# Design review: a minibinder for a pyrroline-5-carboxylate reductase family protein

The target is a pyrroline-5-carboxylate reductase family protein from Enterobacteriaceae.

Target sequence: MEKKSGFIGCGNMGKAILGGLIASGQVQPGQIWVYTPSPDKVAALHDQYGINAAQSAQEVAQVADIIFGAVKPGVMVKVLSDVAS

Starting binder sequence: SEEELEKIPKYIIMLYEEDGKEVIRVFPKKPDKELEKVVKLAIKIFKKHFKGEVVPLGKPFDLKNNQ

Backbone model:
Amino acid sequence: MEKKSGFIGCGNMGKAILGGLIASGQVQPGQIWVYTPSPDKVAALHDQYGINAAQSAQEVAQVADIIFGAVKPGVMVKVLSDVAS
Amino acid sequence: SEEELEKIPKYIIMLYEEDGKEVIRVFPKKPDKELEKVVKLAIKIFKKHFKGEVVPLGKPFDLKNNQ
Repeated sequence: MEKKSGFIGCGNMGKAILGGLIASGQVQPGQIWVYTPSPDKVAALHDQYGINAAQSAQEVAQVADIIFGAVKPGVMVKVLSDVAS
Repeated sequence: SEEELEKIPKYIIMLYEEDGKEVIRVFPKKPDKELEKVVKLAIKIFKKHFKGEVVPLGKPFDLKNNQ
């Protein structure tokens, strides 16, 4: 699989989408990168689903072809601007 | 520049709450048939779990227009 998915933040909506994508079989856990400000949360998601635990929002944005962001628009603009430069 | 845009994801999906309601908003950048399937599935999952709003597809995410 060539397409990679990313999650920047992973609250109630993000977890539902993450779990549903994996359960559908359309997206494999190895195709997913997740970053949250809480290391314990991302580690739990890695342990539960087998997704890639990213160390920063920028890592997710650099890797992924599609990203799901549970962050303010200004935070997303900064992340994407840093990657584009 | 075109080179800068190539470095960012082809689709950006924002998940947020507005006035206590869940919202999913999709910002396409380039057509991609495989990614369109992922987007449609994500919206289906969202609608299954939440009674919130799906914002219609809009213009690409604007790096210069901070919101």

All structures and binding changes here are computer predictions, not laboratory measurements.

## 1. F50→Y

Binder loop residue F50 rests against target M13 and A16. The way I see it, F50→Y is a non-event for predicted binding. Tyrosine keeps target M13 and hydrogen-bonds to the backbone of N12 and M13, but loses A16, so the polar gain may only offset lost packing. The starting design remains the incumbent.

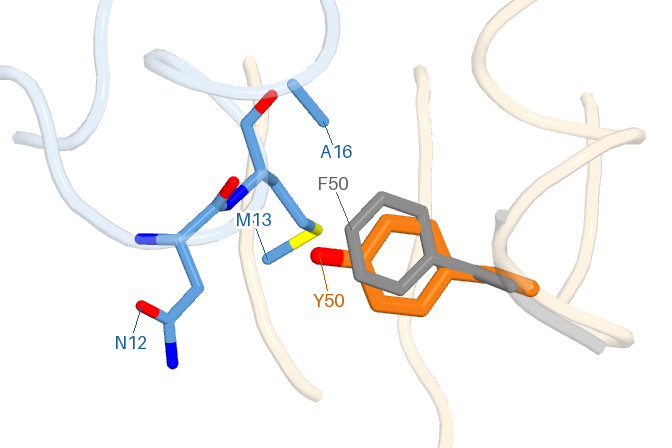
F50→Y beside target N12, M13 and A16, with the old side chain gray, the new one orange and target residues blue. Here and below, any dashes link polar atoms that lie close in one sampled model; some don't hold up in repeat predictions, and the text doesn't count them.

## 2. Y16→M

Y16, on the binder's first strand, only grazes target M13. Scoring Y16→M suggests unchanged binding to the target. Methionine reaches target P73, and binder L15 picks up target A70. A flexible nonpolar chain seems an adequate substitute for the ring, but it is not adopted.

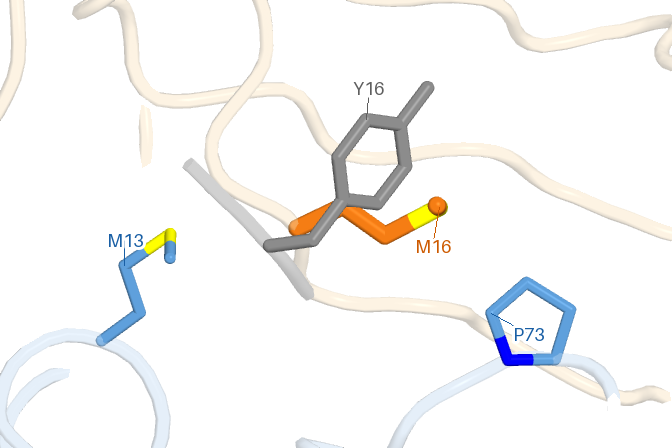
Y16→M with target M13 and P73.

## 3. I8→L, K30→E and L57→E

Of these binder loop residues, I8 touches target L80 and A84, while K30 and L57 have no lasting target contact. Here the trio raises predicted binding, and the variant becomes the incumbent. L8 adds target V83, both glutamates stay off the interface, and some packing elsewhere lapses. A better leucine fit or the altered surface charge could be responsible.

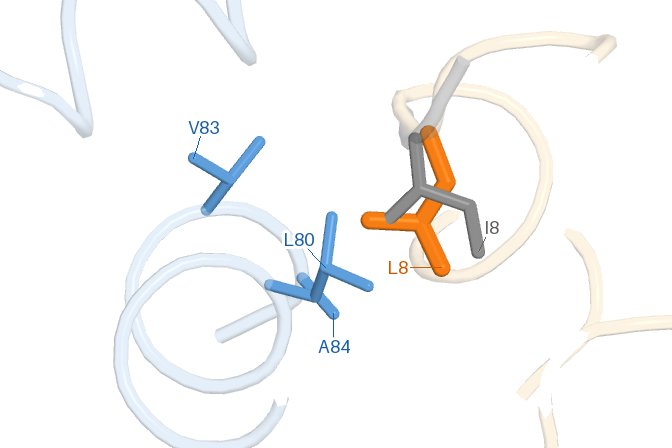
I8→L with target L80, V83 and A84.

## 4. I13→S, E34→K and F61→Y

Binder I13 pairs with the backbone of target I67 and G69, and its side chain meets I66 and F68. Binder E34 touches target M1 and K3, and binder F61 covers target M76, V77 and L80. As I read the prediction, this set is a large loss for binding. S13 keeps the pairing but loses target I66, K34 keeps the same neighbors, and Y61 disengages. Reduced hydrophobic burial is plausible, though no mutation is isolated.

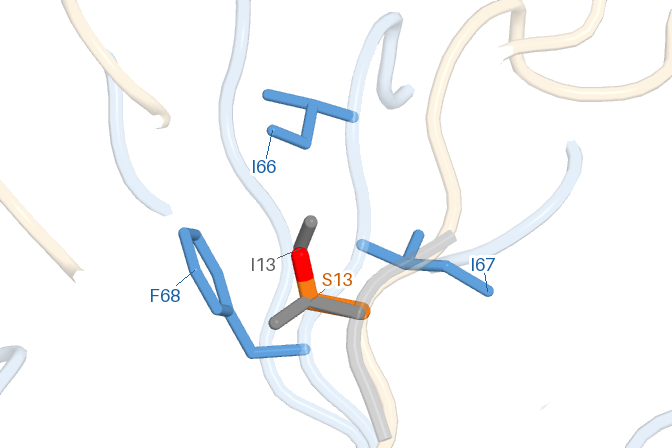
I13→S with target I66, I67 and F68.

## 5. V38→I

V38, on the binder's second helix, contacts target M1. Scoring V38→I suggests binding much like the incumbent's. Isoleucine keeps that contact and extends to target V27, but the extra carbon perhaps buries too little surface to matter. Valine stays.

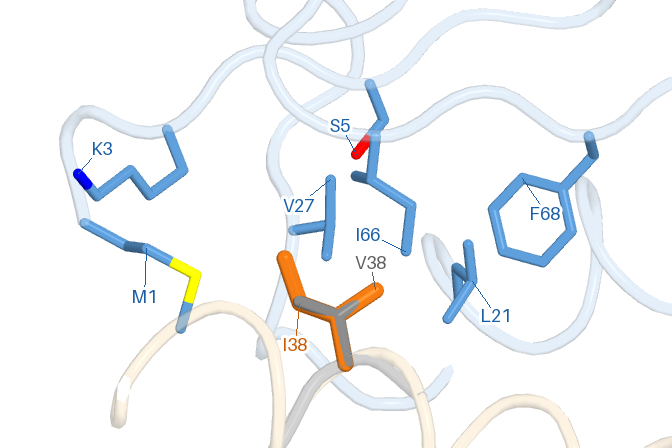
V38→I among target residues including M1, L21, V27 and I66.

## 6. Y11→T

Binder Y11 lies against target I66 and forms backbone hydrogen bonds with target D65 and I67. Here Y11→T lowers predicted binding. Threonine preserves those contacts, but binder K10 loses its backbone bond to target D65, and binder P9 leaves target I67. The larger ring may help seat the start of the strand.

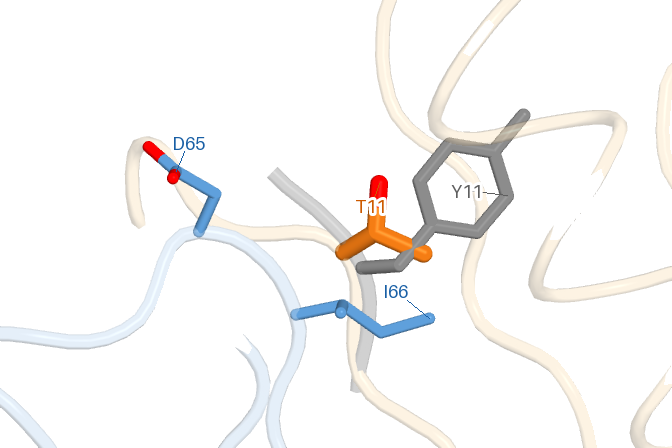
Y11→T with target D65 and I66.

## 7. L8→F, L63→W and N66→F

Binder L8 touches target L80, V83 and A84, binder L63 touches target L80, and binder N66 skims target P73, G74 and V77. To my eye, the combination is a non-event for computed binding. F8 keeps the same partners, while W63 and F66 settle on target P73. Binder K10 trades its bond to target D65 for the backbones of A61 and Q62. The aromatics appear to rearrange the interface without improving it, and none is kept.

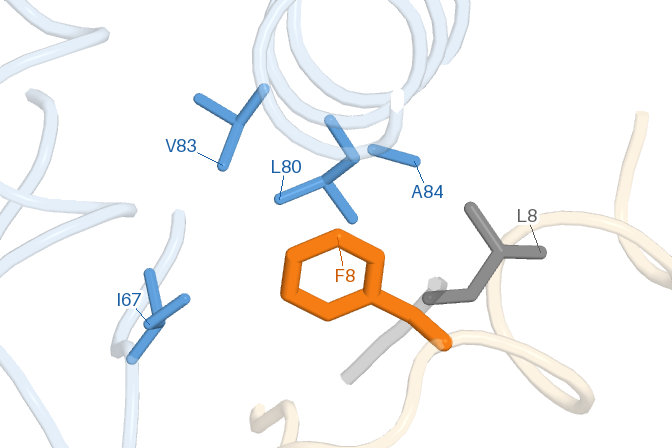
L8→F with target I67, L80, V83 and A84, the old binder overlaid on the new pose.

## 8. E34→P, L41→P and F61→M

In the binder's helices, E34 meets target M1 and K3, L41 meets target L21, S24 and Q26, and F61 meets target M76, V77 and L80. Scoring these mutations suggests poorer binding. P34 retains only target K3, P41 only target Q26, and M61 has no stable partner. Proline lacks a backbone hydrogen-bond donor and may distort the second helix, although its effect cannot be separated from that of F61→M.

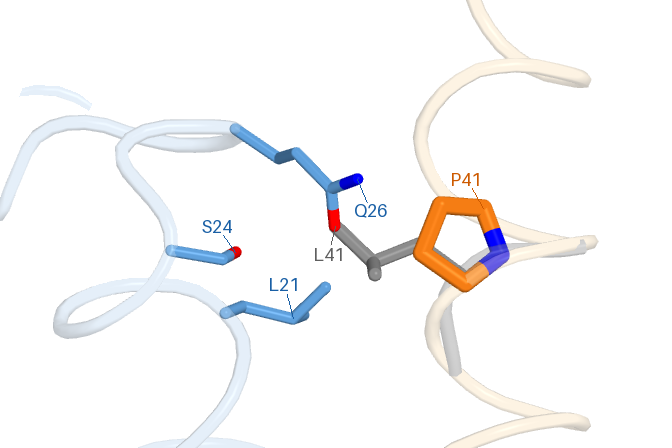
L41→P with target L21, S24 and Q26.

## 9. M14→E, V55→I and F61→E

Binder M14 touches target M76, binder F61 spans target M76, V77 and L80, and binder V55 has no regular target contact. Here the three mutations lower modelled binding. E14 contacts target V71, P73 and M76 and hydrogen-bonds to the G74 backbone, while I55 and E61 sit off the interface. Bringing charges to a largely nonpolar patch may cost more than the new bond returns.

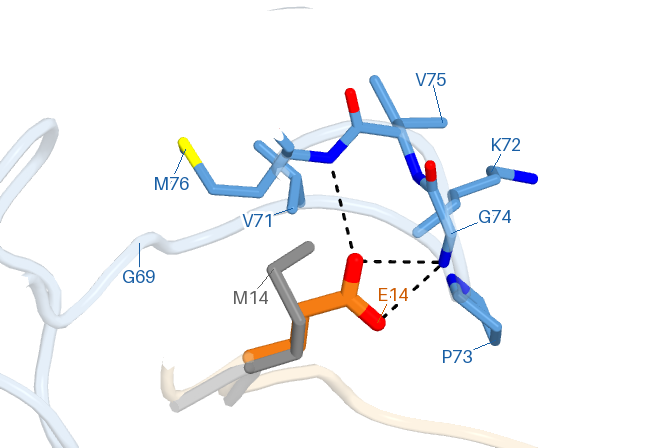
M14→E with target residues including V71, P73, G74 and M76.

## 10. K64→L

K64, on the binder's third helix, has no persistent contact with the target. The way I see it, K64→L is a gain for predicted binding, and it joins the incumbent. Leucine reaches target A84, and binder K7 now touches that alanine and hydrogen-bonds to its backbone. A nonpolar side chain probably suits this end of the target helix, even though binder F61 lets go of target M76 and V77.

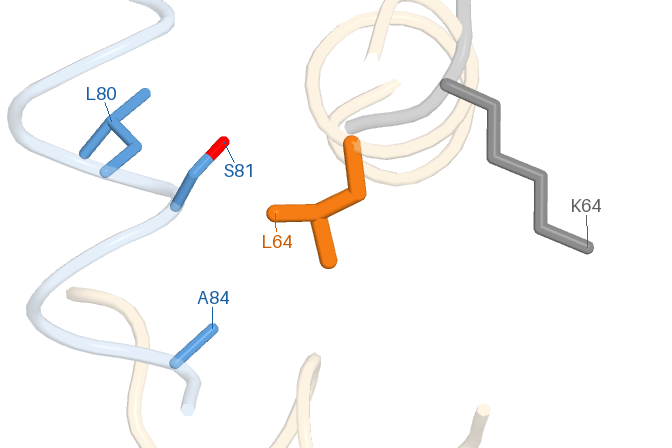
K64→L with target L80, S81 and A84, the old binder overlaid on the new pose.

## 11. L63→F

Binder L63 leans on target L80. Scoring L63→F suggests poorer binding to the target. The ring covers target M76, V77 and L80, but binder M14 and Y16 both lose target P73. Extra bulk may gain local contact at the strand's expense. Size alone is unlikely to be the rule, since tryptophan is tolerated alongside other mutations in variant 7.

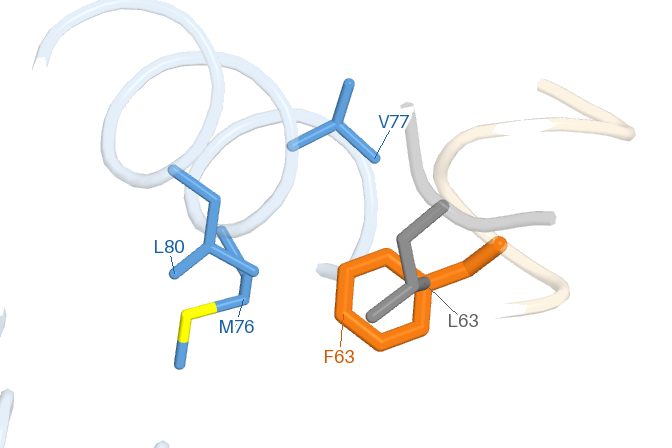
L63→F with target M76, V77 and L80.

## 12. I12→F, E22→L and V23→W

Binder I12 sits against target I67 and L80. On the binder's second strand, E22 touches target M13 and V23 just brushes it. Here the mutations sharply lower predicted binding. F12 loses target I67, L22 keeps target M13, and W23 finds no lasting partner. Binder P9 and L15 also lose target A61 and A70, respectively, so the first strand may be poorly seated. This variant alone cannot assign the cause.

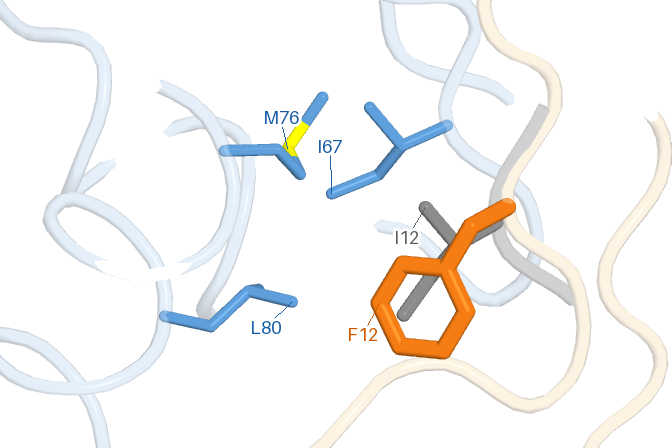
I12→F with target I67, M76 and L80.

## 13. L8→F, I13→E and A42→I

Binder L8 now touches target L80, binder I13 lies against target I66 and F68, and binder A42 also meets F68. As I read it, the combination is a large loss for computed binding. F8 and E13 keep their positions' contacts, I42 adds target I17 and L21, and binder E4 and K7 leave target A84. A glutamate buried among hydrophobic side chains is a likely cost, though crowding by I42 could contribute.

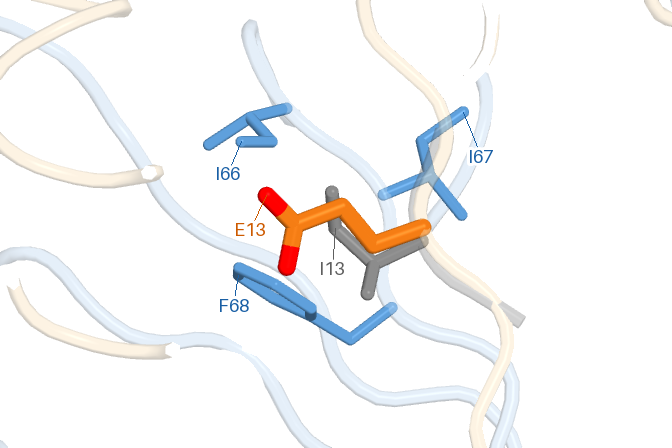
I13→E with target I66, I67 and F68.

## 14. I12→M

Binder I12 bridges I67 on the target's strand and L80 on its helix. Scoring I12→M suggests much poorer binding. Methionine reaches both, yet binder P9, L15 and L63 lose target A61, A70 and L80, respectively. Hydrophobicity seems insufficient here: isoleucine's compact, branched shape may set the spacing for its neighbors.

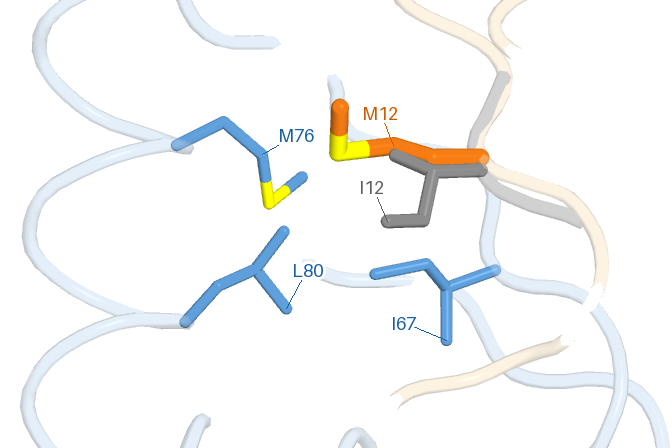
I12→M with target I67, M76 and L80.

## 15. I12→F

Binder I12, which contacts target I67 and L80, now changes to phenylalanine alone. Here I12→F greatly lowers predicted binding. The ring keeps only target L80, and the surrounding losses repeat those of variant 12. This mutation is therefore enough to produce a drop of that size, probably because the ring fits badly between the target's strand and helix.

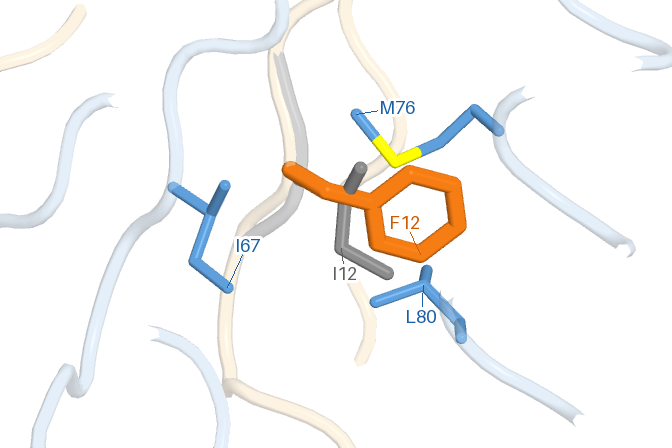
The single mutation I12→F with target I67, M76 and L80.

## 16. Y16→I

In the incumbent, binder Y16 rests on target P73. The way I see it, Y16→I is a large loss for predicted binding. Isoleucine merely skims target M13 and V71, while binder M14 loses target P73 and binder L15 loses target F68. Since methionine reaches the proline and is tolerated in variant 2, reach may matter more than aromaticity.

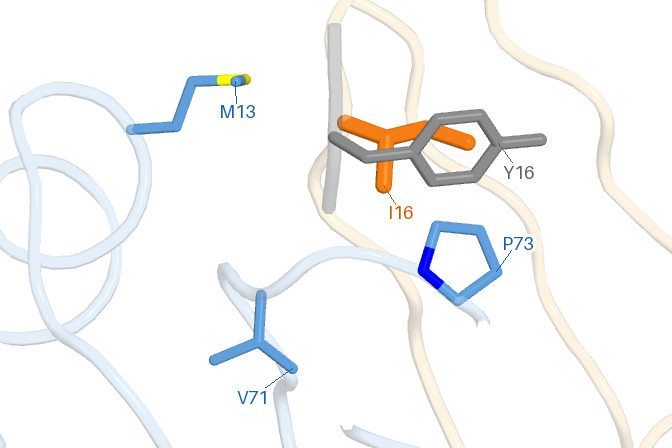
Y16→I with target M13, V71 and P73.

## 17. V39→A

V39, on the binder's second helix, makes only glancing contact with target I66. Scoring V39→A suggests better binding, and this variant becomes the incumbent. Alanine's own contact is just as marginal, but binder V38 now settles against target I66. Trimming the side chain may let the helix sit closer.

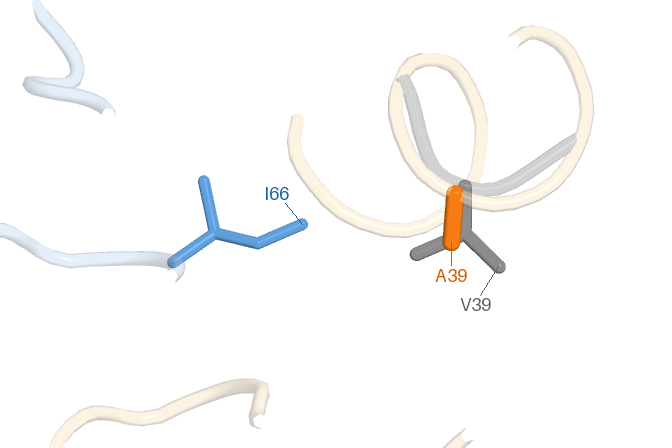
V39→A with target I66.

## 18. L63→G

Binder L63 still contacts target L80. Here L63→G steeply lowers modelled binding. Glycine loses that contact, binder M14 and Y16 leave target P73, and binder L15 leaves target F68. Removing the side chain and loosening the third helix probably shifts the binder, and gains such as binder L8 reaching target V83 do not compensate.

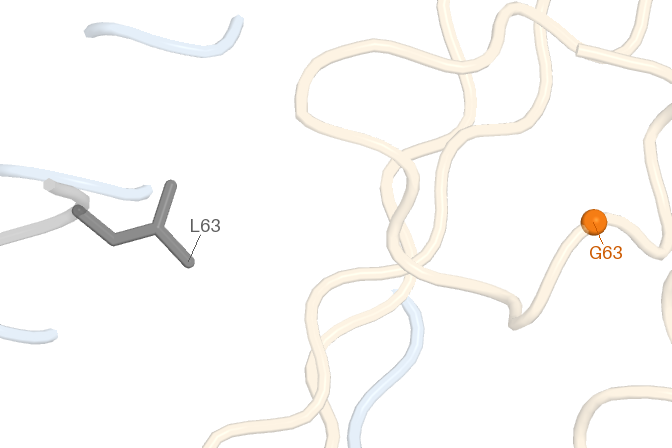
L63→G, the old binder overlaid on the new pose, with no target residue near enough to draw.

## 19. Y16→P, D32→S and E34→R

Binder Y16 touches target P73, binder D32 forms a salt bridge with target K3, and binder E34 meets target M1 and K3. To my eye, this set is a large loss for predicted binding. P16 contacts target M13 instead, S32 gives up the salt bridge, and R34 puts a positive charge beside target K3. Both a proline in the strand and the less favorable charges could contribute. The incumbent stands.

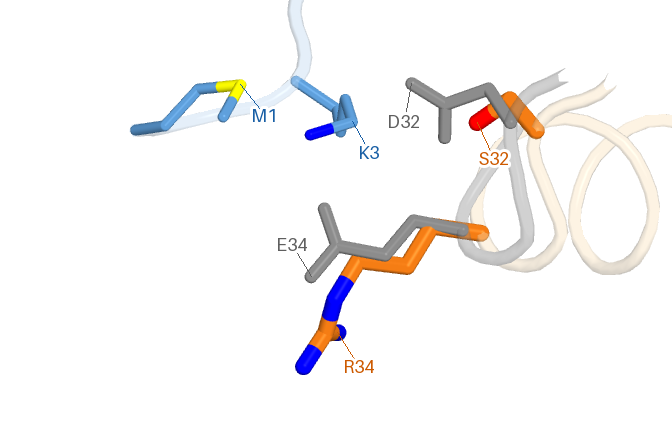
E34→R and D32→S with target M1 and K3.

## The final design and what the target wants

The best design is variant 17, which carries I8→L, K30→E, V39→A, L57→E and K64→L. Its predicted binding is far better than the starting design's, and its interface is modelled with confidence.

Final binder sequence: SEEELEKLPKYIIMLYEEDGKEVIRVFPKEPDKELEKVAKLAIKIFKKHFKGEVVPEGKPFDLLNNQ

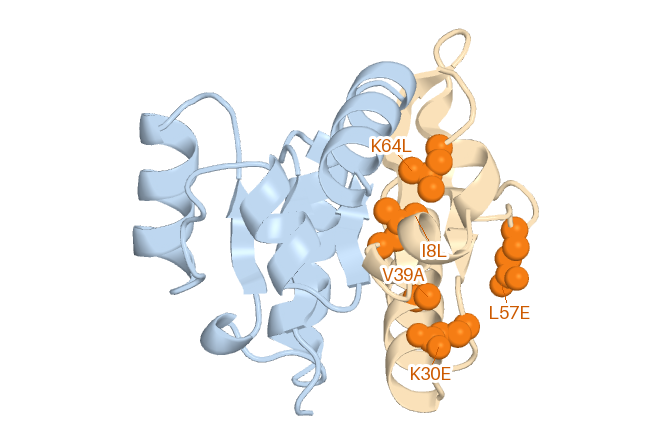
The whole final complex, with the target pale blue, the binder pale orange and side chains that differ from the start as orange spheres.

The predictions favor a binder strand, K10 through L15, whose backbone pairs with target D65, I67 and G69. Binder position 12 prefers isoleucine against target I67 and L80, with methionine and phenylalanine each very costly. Position 11 prefers tyrosine to threonine, and position 16 suits a side chain long enough to reach target P73, such as tyrosine or methionine. Binder positions 13 and 14 are probably best kept hydrophobic, though their polar replacements appear only in combinations.

Around the strand, the predictions favor leucine at binder positions 63 and 64, facing the target helix near L80, and a small residue at 39. The binder's second helix covers target I17, L21 and F68 with nonpolar side chains, while binder D32 supplies a negative charge for target K3.

They argue against glycine or a lone phenylalanine substitution at binder position 63. Less certainly, they disfavor prolines in the contacting strand and helix, charges against the hydrophobic patches, and loss of the acidic residues near target K3. Added local contact does not reliably improve predicted binding, so each mutation is best judged by whether the whole strand stays seated.